The target is a lumazine-binding protein from Bacteroidota.

Target sequence: MKLAKTTLFSSLLFIFSLTTSCNVSNSKENTFEEKTYNQEDYDNVRGAILDYVEALYLVDSTRIIKSVDPKLRKVGYYFNPEKKEYIDNLEMTHQQLVRLAARWNSDFDQADENSPKEIEIFDVNSKTASAKLTAAWGIDLFHLAKVDDTWKIVNVIWQSQPELE

Starting minibinder sequence: SEESRKYVESIFEHLEEKKEALEGGRRGINSSLLEIFIFQQKDRFSRVEDPSEEDRERAEELIEEVEEAYDELQAQ

The predicted pose of the binder on its target:
């Protein structure tokens, strides 16, 4: 079967310039300092996000159940290419997300091994964390919490990526 | 082809399941989530190469039935 490509792909060139050598004697500015964190917590935060994205990519809802807190708050913004505008406030409960993971890629037509799965962790503390996922559907921003020694996703704000065609 | 037939039938199955969920008092769908669901099924169908007229008509019919099931539920 030949599938027509209708996947919206956007590419933003992010130029990140660090000029710390210019400012060592004057001030501390625009540099991202490495935070001290527990490596086990960092790895577990990353693991929860990986469970989240692979639950959808590999059609395995149990990985949502494992990685996402039942009191999840999830809201999204989906670009409608027919209207050329975002559909706002796409609220989804934990149960809806579990069902989505079982159906979204069930024909393996929405994502594959070449689909983006980039995880960037912004901050990891003893009880809280924040991170970004770039995936086939766009950008997810996460808040995570450590609940009973297990890291769980508690908030998701997401968007589909802008068109760059 | 057999894979093309399976893909088309999967699209119909997703639409039928959504309709049945709505007719049975569905779990937690709102108009925005339904809009995306329908758009995604339309996009999936647009990937079908050379669909038969029968399949095209069936896809359109199922989409309308899903929308009607939603509207009927909202009218209660």
């Amino acid at each position: 079967m030949k599938l027509a490509k209708t996947t919206l792909f956007s590419s933003l060139l992010f130029i990140f310039s660090l000029t710390t050598s210019c400012n060592v004697s004057n001030s501390k500015e625009n540099t991202f300092e490495e935070k001290t964190y527990n490596q086990e917590d960092y790895d577990n935060v990353r693991g929860a996000i990986l469970d989240y994205v692979e639950a959808l990519y590999l059609v395995d809802s149990t990985r949502i159940i494992k990685s996402v807190d039942p009191k999840l708050r999830k809201v999204g913004y989906y670009f409608n290419p027919e209207k050329k505008e975002y559909i706002d406030n796409l609220e989804m409960t934990h149960q809806q997300l579990v069902r989505l993971a079982a159906r979204w890629n069930s024909d393996f037509d929405q994502a594959d091994e070449n689909s983006p799965k980039e995880i960037e962790i912004f901050d990891v503390n003893s009880k809280t964390a924040s991170a970004k996922l770039t995936a086939a559907w766009g950008i997810d921003l996460f808040h995570l919490a450590k609940v009973d020694d297990t890291w769980k996703i508690v908030n998701v704000i997401w968007q589909s990526q802008p068109e760059l065609e | 082809s057999e894979e093309s037939r399976k893909y088309v039938e999967s699209i119909f199955e997703h639409l039928e399941e959504k309709k049945e969920a709505l007719e049975g008092g569905r779990r937690g769908i709102n108009s925005s989530l339904l809009e995306i669901f329908i758009f995604q099924q339309k996009d999936r169908f647009s990937r079908v190469e050379d669909p038969s007229e029968e399949d095209r008509e069936r896809a359109e019919e199922l989409i309308e039935e899903v929308e009607e099931a939603y509207d009927e539920l909202q009218a209660q």

All structures and binding effects described here are computed predictions, and none has been measured.

## Trial 1: E35V

Glu35, in the binder's second helix, hydrogen-bonds to the target's Asn80, forms a salt bridge with Lys83 and rests against Ile87. The E35V substitution enhances predicted affinity and becomes the incumbent, the design on which further changes are made. Valine lies against target Tyr78, Ile87 and Leu90, a nonpolar patch that probably suits it better than a carboxylate. The binder also shifts, with its His14 moving from target Arg103 and Ser106 to Asp107, so the gain may not be purely local.

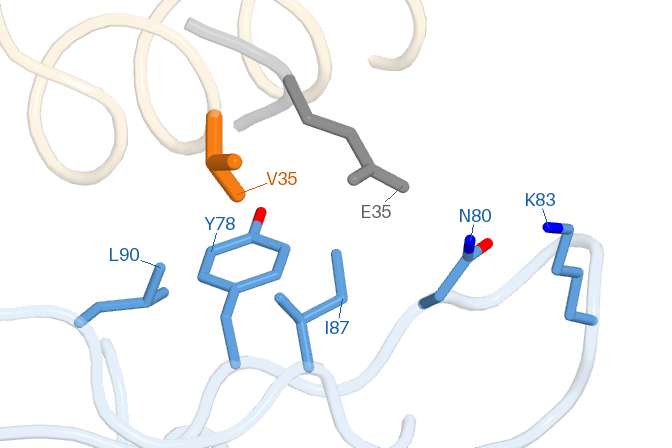
E35V, with the old side chain gray, the new one orange, and target Tyr78, Asn80, Lys83, Ile87 and Leu90 blue. The close-ups each come from a single predicted structure, whose polar contacts are dashed; the text counts only contacts that most of the models share.

## Trial 2: R26K

Arg26, in the binder's loop, sits near the like charges of target Arg99 and Arg103. R26K appears to have no effect on predicted binding, and the incumbent stays. Lysine makes no lasting contact and keeps the positive charge, so it presumably offers these arginines nothing.

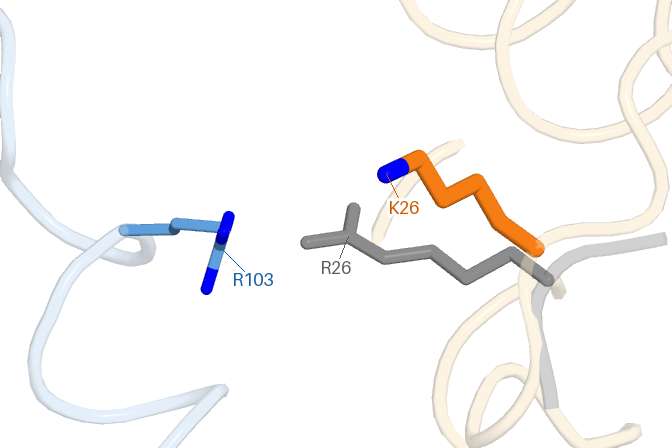
R26K beside target Arg103.

## Trial 3: S32W

The binder's Ser32, early in the second helix, touches target Leu90 and hydrogen-bonds to the backbone of Glu91. In the S32W variant, the modelled interaction is greatly weakened. No reliable bound arrangement emerges, but a likely cause is that an indole ring cannot fit where serine sits.

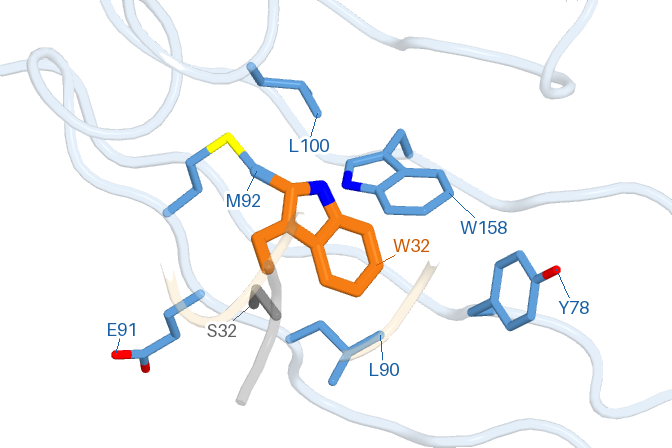
S32W among target Tyr78, Leu90, Glu91, Met92, Leu100 and Trp158.

## Trial 4: G28E

Gly28, in the binder's loop, makes backbone hydrogen bonds to target Gln96 and Arg99. With G28E in place, the target is predicted to be engaged better than by the incumbent, and the change is kept. Glutamate retains the bond to Gln96, lies along Arg99 and forms a salt bridge with it. This pairing of charges probably accounts for the gain.

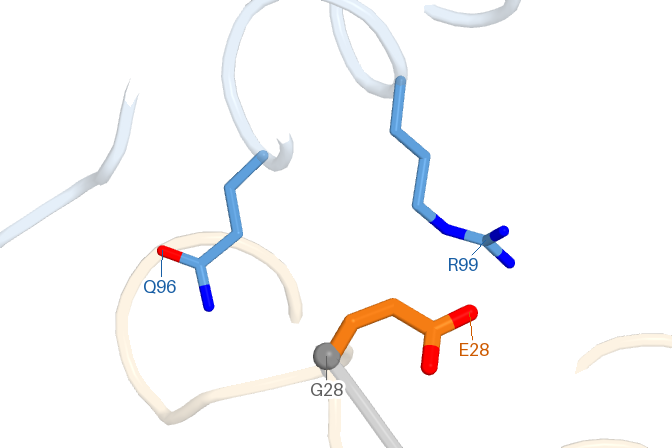
G28E with target Gln96 and Arg99.

## Trial 5: V35N

The binder's Val35 covers target Tyr78, Ile87 and Leu90. If the binder undergoes V35N, its complex is expected to form far less readily. The variant cannot be placed on the target with confidence. Asparagine plausibly supplies neither valine's nonpolar surface nor the salt bridge of the original glutamate.

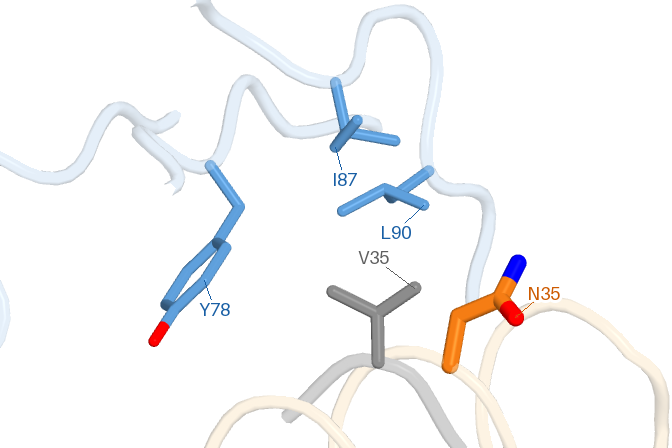
V35N facing target Tyr78, Ile87 and Leu90.

## Trial 6: Q40Y

Gln40, in the binder's second helix, hydrogen-bonds to the backbone of target Trp104 and leans on Gln110. As a variant of the incumbent, Q40Y is a much weaker binder in the prediction. Its position on the target is uncertain. A rigid, bulky phenol may be unable to reproduce the amide's hydrogen bond in the available space.

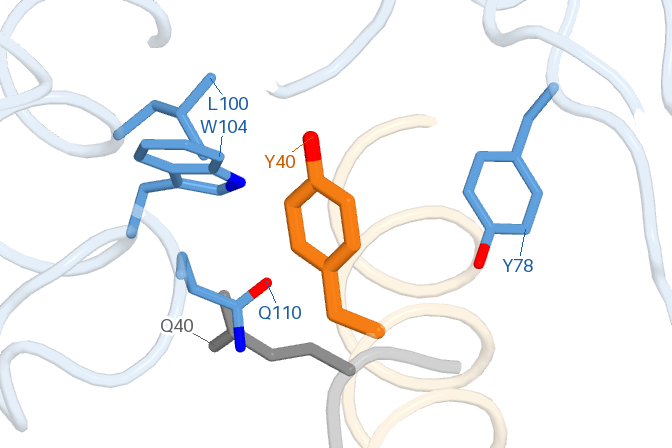
Q40Y near target Tyr78, Leu100, Trp104 and Gln110.

## Trial 7: F39E

On the same binder helix, Phe39 lies against target Tyr78, Asn80 and Pro81. The F39E substitution sharply reduces computed affinity. Glutamate reaches only Tyr78, while binder Val35 loses that ring and binder Lys42 loses its salt bridge to target Glu82. The loss of a broad aromatic face seems to loosen the neighboring contacts too.

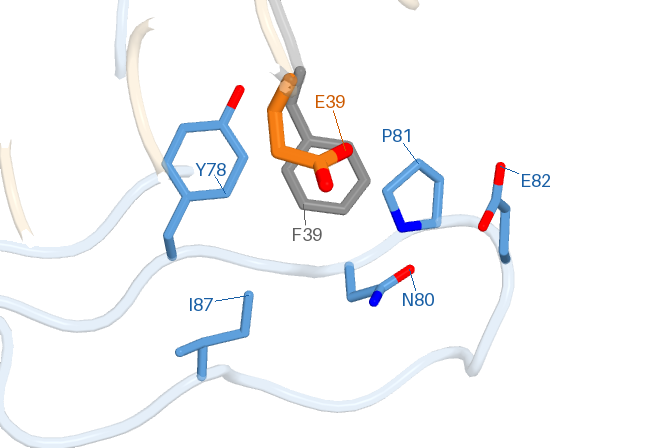
F39E with target Tyr78, Asn80, Pro81, Glu82 and Ile87.

## Trial 8: I36F

The binder's Ile36 nestles against target Tyr78, Leu100 and Trp158. I36F appears to impair predicted binding severely. Phenylalanine keeps both aromatic partners but trades Leu100 for Met92, and binder Val35 parts from target Tyr78. The site probably selects for shape as well as hydrophobicity.

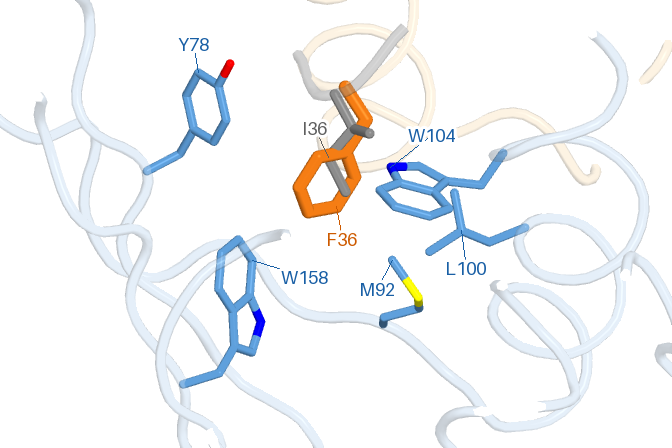
I36F among target Tyr78, Met92, Leu100, Trp104 and Trp158.

## Trial 9: L33F

Leu33, in the binder's second helix, contacts target Met92, Gln96 and Leu100. In the L33F variant, the computed interaction is much weaker. The ring touches the same residues, so its partners alone do not explain the loss. Contacts along the binder's first helix rearrange and its Asn30 releases the backbone of target Glu91, which suggests crowding.

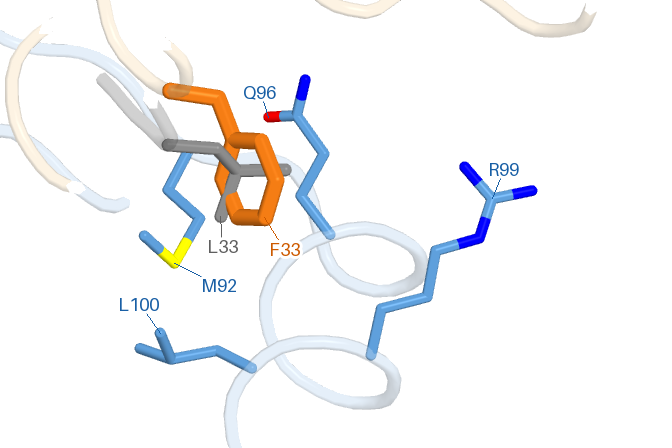
L33F against target Met92, Gln96, Arg99 and Leu100.

## Trial 10: R26D

The binder's Arg26 still lies close to the positive charge of target Arg99. With R26D in place, modelled engagement of the target improves, and this variant becomes the incumbent. Aspartate forms a salt bridge with Arg99, and binder Glu28 gains a hydrogen bond and packing with target Gln95. Turning repulsion into attraction, which lysine cannot do, is the likely benefit.

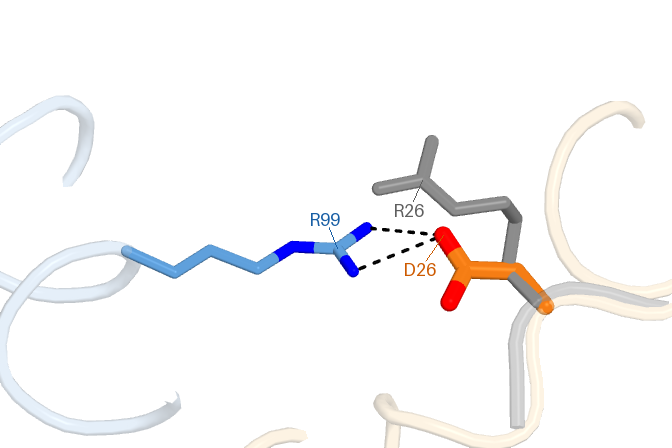
R26D beside target Arg99.

## Trial 11: N30R

Asn30, in the binder's loop, hydrogen-bonds to target Gln96 and the backbone of Glu91. If the binder undergoes N30R, the complex is predicted to form less readily. Arginine rests on Gln96 without either bond, and binder Glu28 loses its hydrogen bond to target Gln95 and its salt bridge with Arg99. The short amide seems better matched to this polar network.

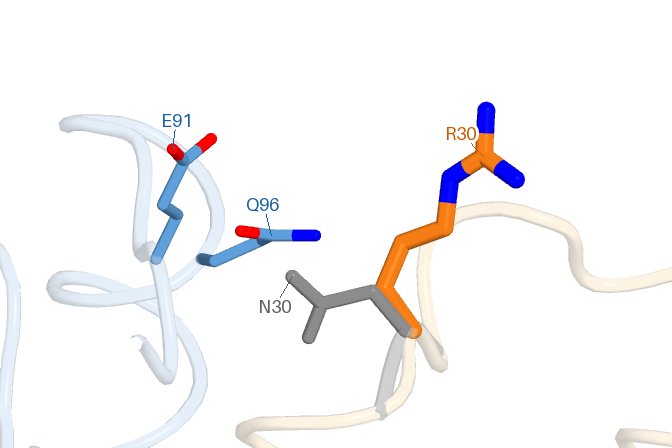
N30R with target Glu91 and Gln96.

## Trial 12: S31Q

Ser31, at the start of the binder's second helix, only grazes target Leu90. S31Q is predicted to be about as effective a binder as the incumbent, and is not kept. Glutamine makes fuller contact with Leu90, but a flexible polar side chain may gain little from a leucine surface.

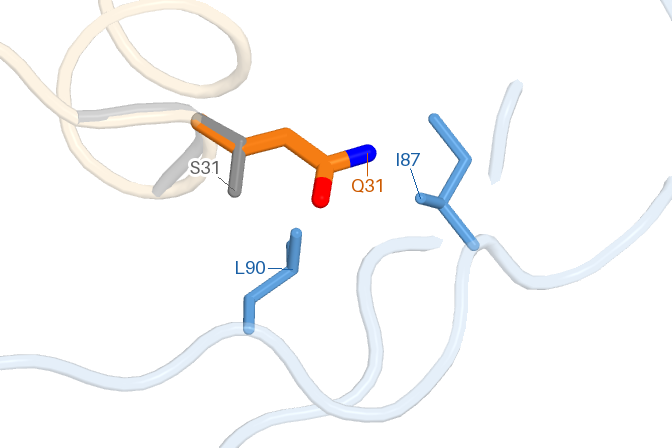
S31Q near target Ile87 and Leu90.

## Trial 13: Y7L

Tyr7, in the binder's first helix, touches and hydrogen-bonds to target Asp109. The Y7L substitution is essentially neutral for predicted affinity, so tyrosine stays. Leucine scarcely reaches Asp109, which suggests that the original contact contributes little.

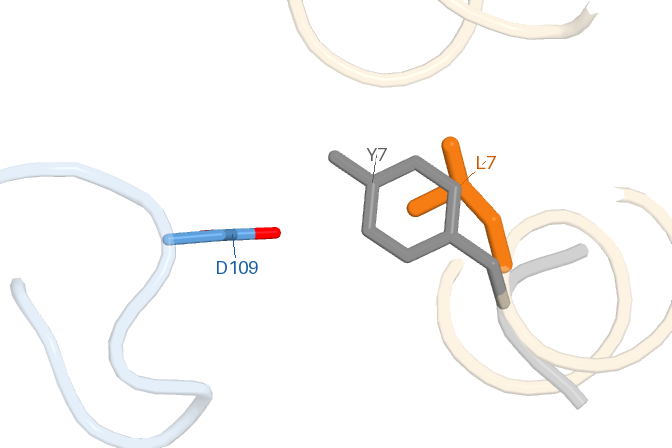
Y7L beside target Asp109.

## Trial 14: L33R

The binder's Leu33 remains seated against target Met92, Gln96 and Leu100. L33R appears to impair modelled binding greatly. The variant has no dependable placement, perhaps because a long, charged side chain is costly to bury here. As with phenylalanine, excess size may also matter.

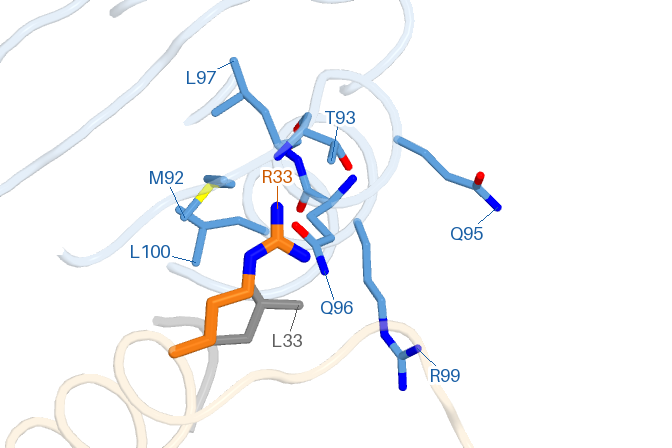
L33R laid onto the earlier design's pose, with target residues including Met92, Gln96, Arg99 and Leu100.

## Trial 15: D26G

The binder's Asp26 forms a salt bridge with target Arg99. In the D26G variant, the predicted interaction is severely weakened. Glycine holds no stable contact, and binder Glu28 loses its hydrogen bond to target Gln95 while gaining a backbone bond to Arg99. The missing charge pair, perhaps with added loop flexibility, probably explains the drop.

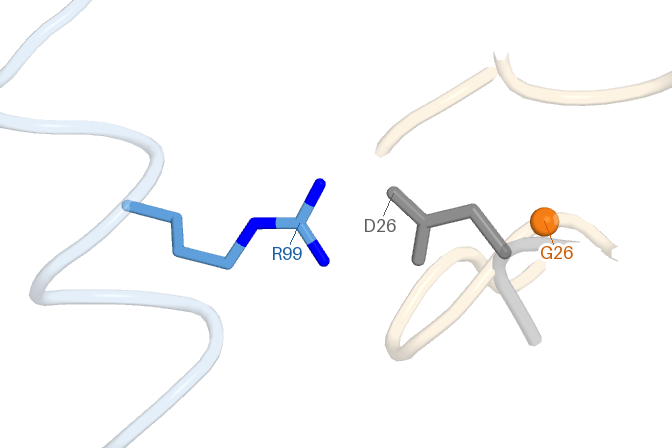
D26G with target Arg99.

## Trial 16: E17R

Glu17, in the binder's first helix, makes a salt bridge with target Arg103. With E17R in place, the target is expected to be engaged far worse than by the incumbent. Arginine pairs with target Asp107 instead, and the binder shifts, its Ser10 and His14 now bonding to target Asp109. Repulsion from Arg103 plausibly pushes the helix into a poorer position.

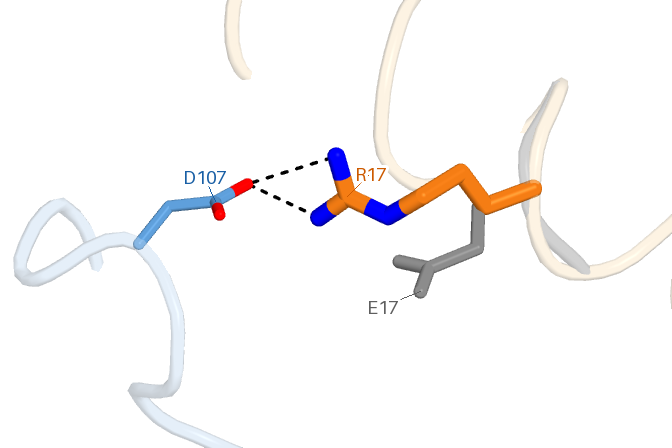
E17R near target Asp107, with the old binder laid onto the new pose.

## The resulting design

The best design carries E35V/G28E/R26D and is predicted to bind far better than the starting one, with a confidently modelled interface.

Final sequence: SEESRKYVESIFEHLEEKKEALEGGDREINSSLLVIFIFQQKDRFSRVEDPSEEDRERAEELIEEVEEAYDELQAQ

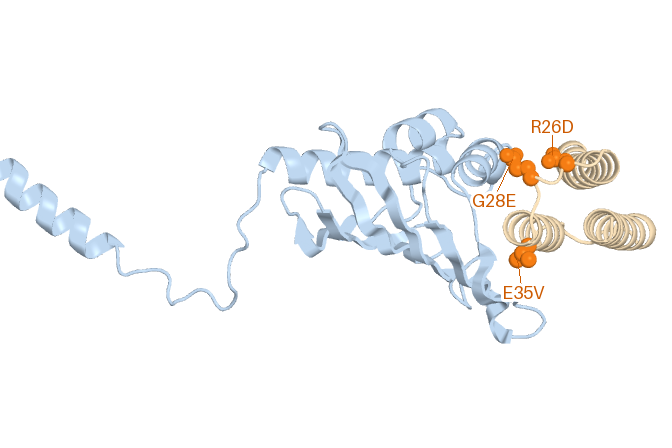
The whole final complex, with the target pale blue, the binder pale orange and the side chains from E35V/G28E/R26D as orange spheres.

The predictions favor a closely fitted nonpolar face on the binder's second helix: aliphatic Leu33, Val35 and Ile36 and aromatic Phe39, set against the target surface around Tyr78, Leu90, Met92, Leu100 and Trp158. Beside this face, they favor a small side chain at binder position 32 and hydrogen-bonding amides at 30 and 40. They also favor acidic residues opposite the target's arginines, at binder positions 26 and 28 for Arg99 and at 17 for Arg103. Binder Lys42 and Arg44 pair with target carboxylates, though their importance is untested, while positions 7 and 31 tolerate the changes tried.

The predictions argue against bulky rings at binder positions 32, 33, 36 and 40, polar or charged groups on the nonpolar face, arginine at 30, glycine at 26, and positive charge facing the target's Arg99 or Arg103.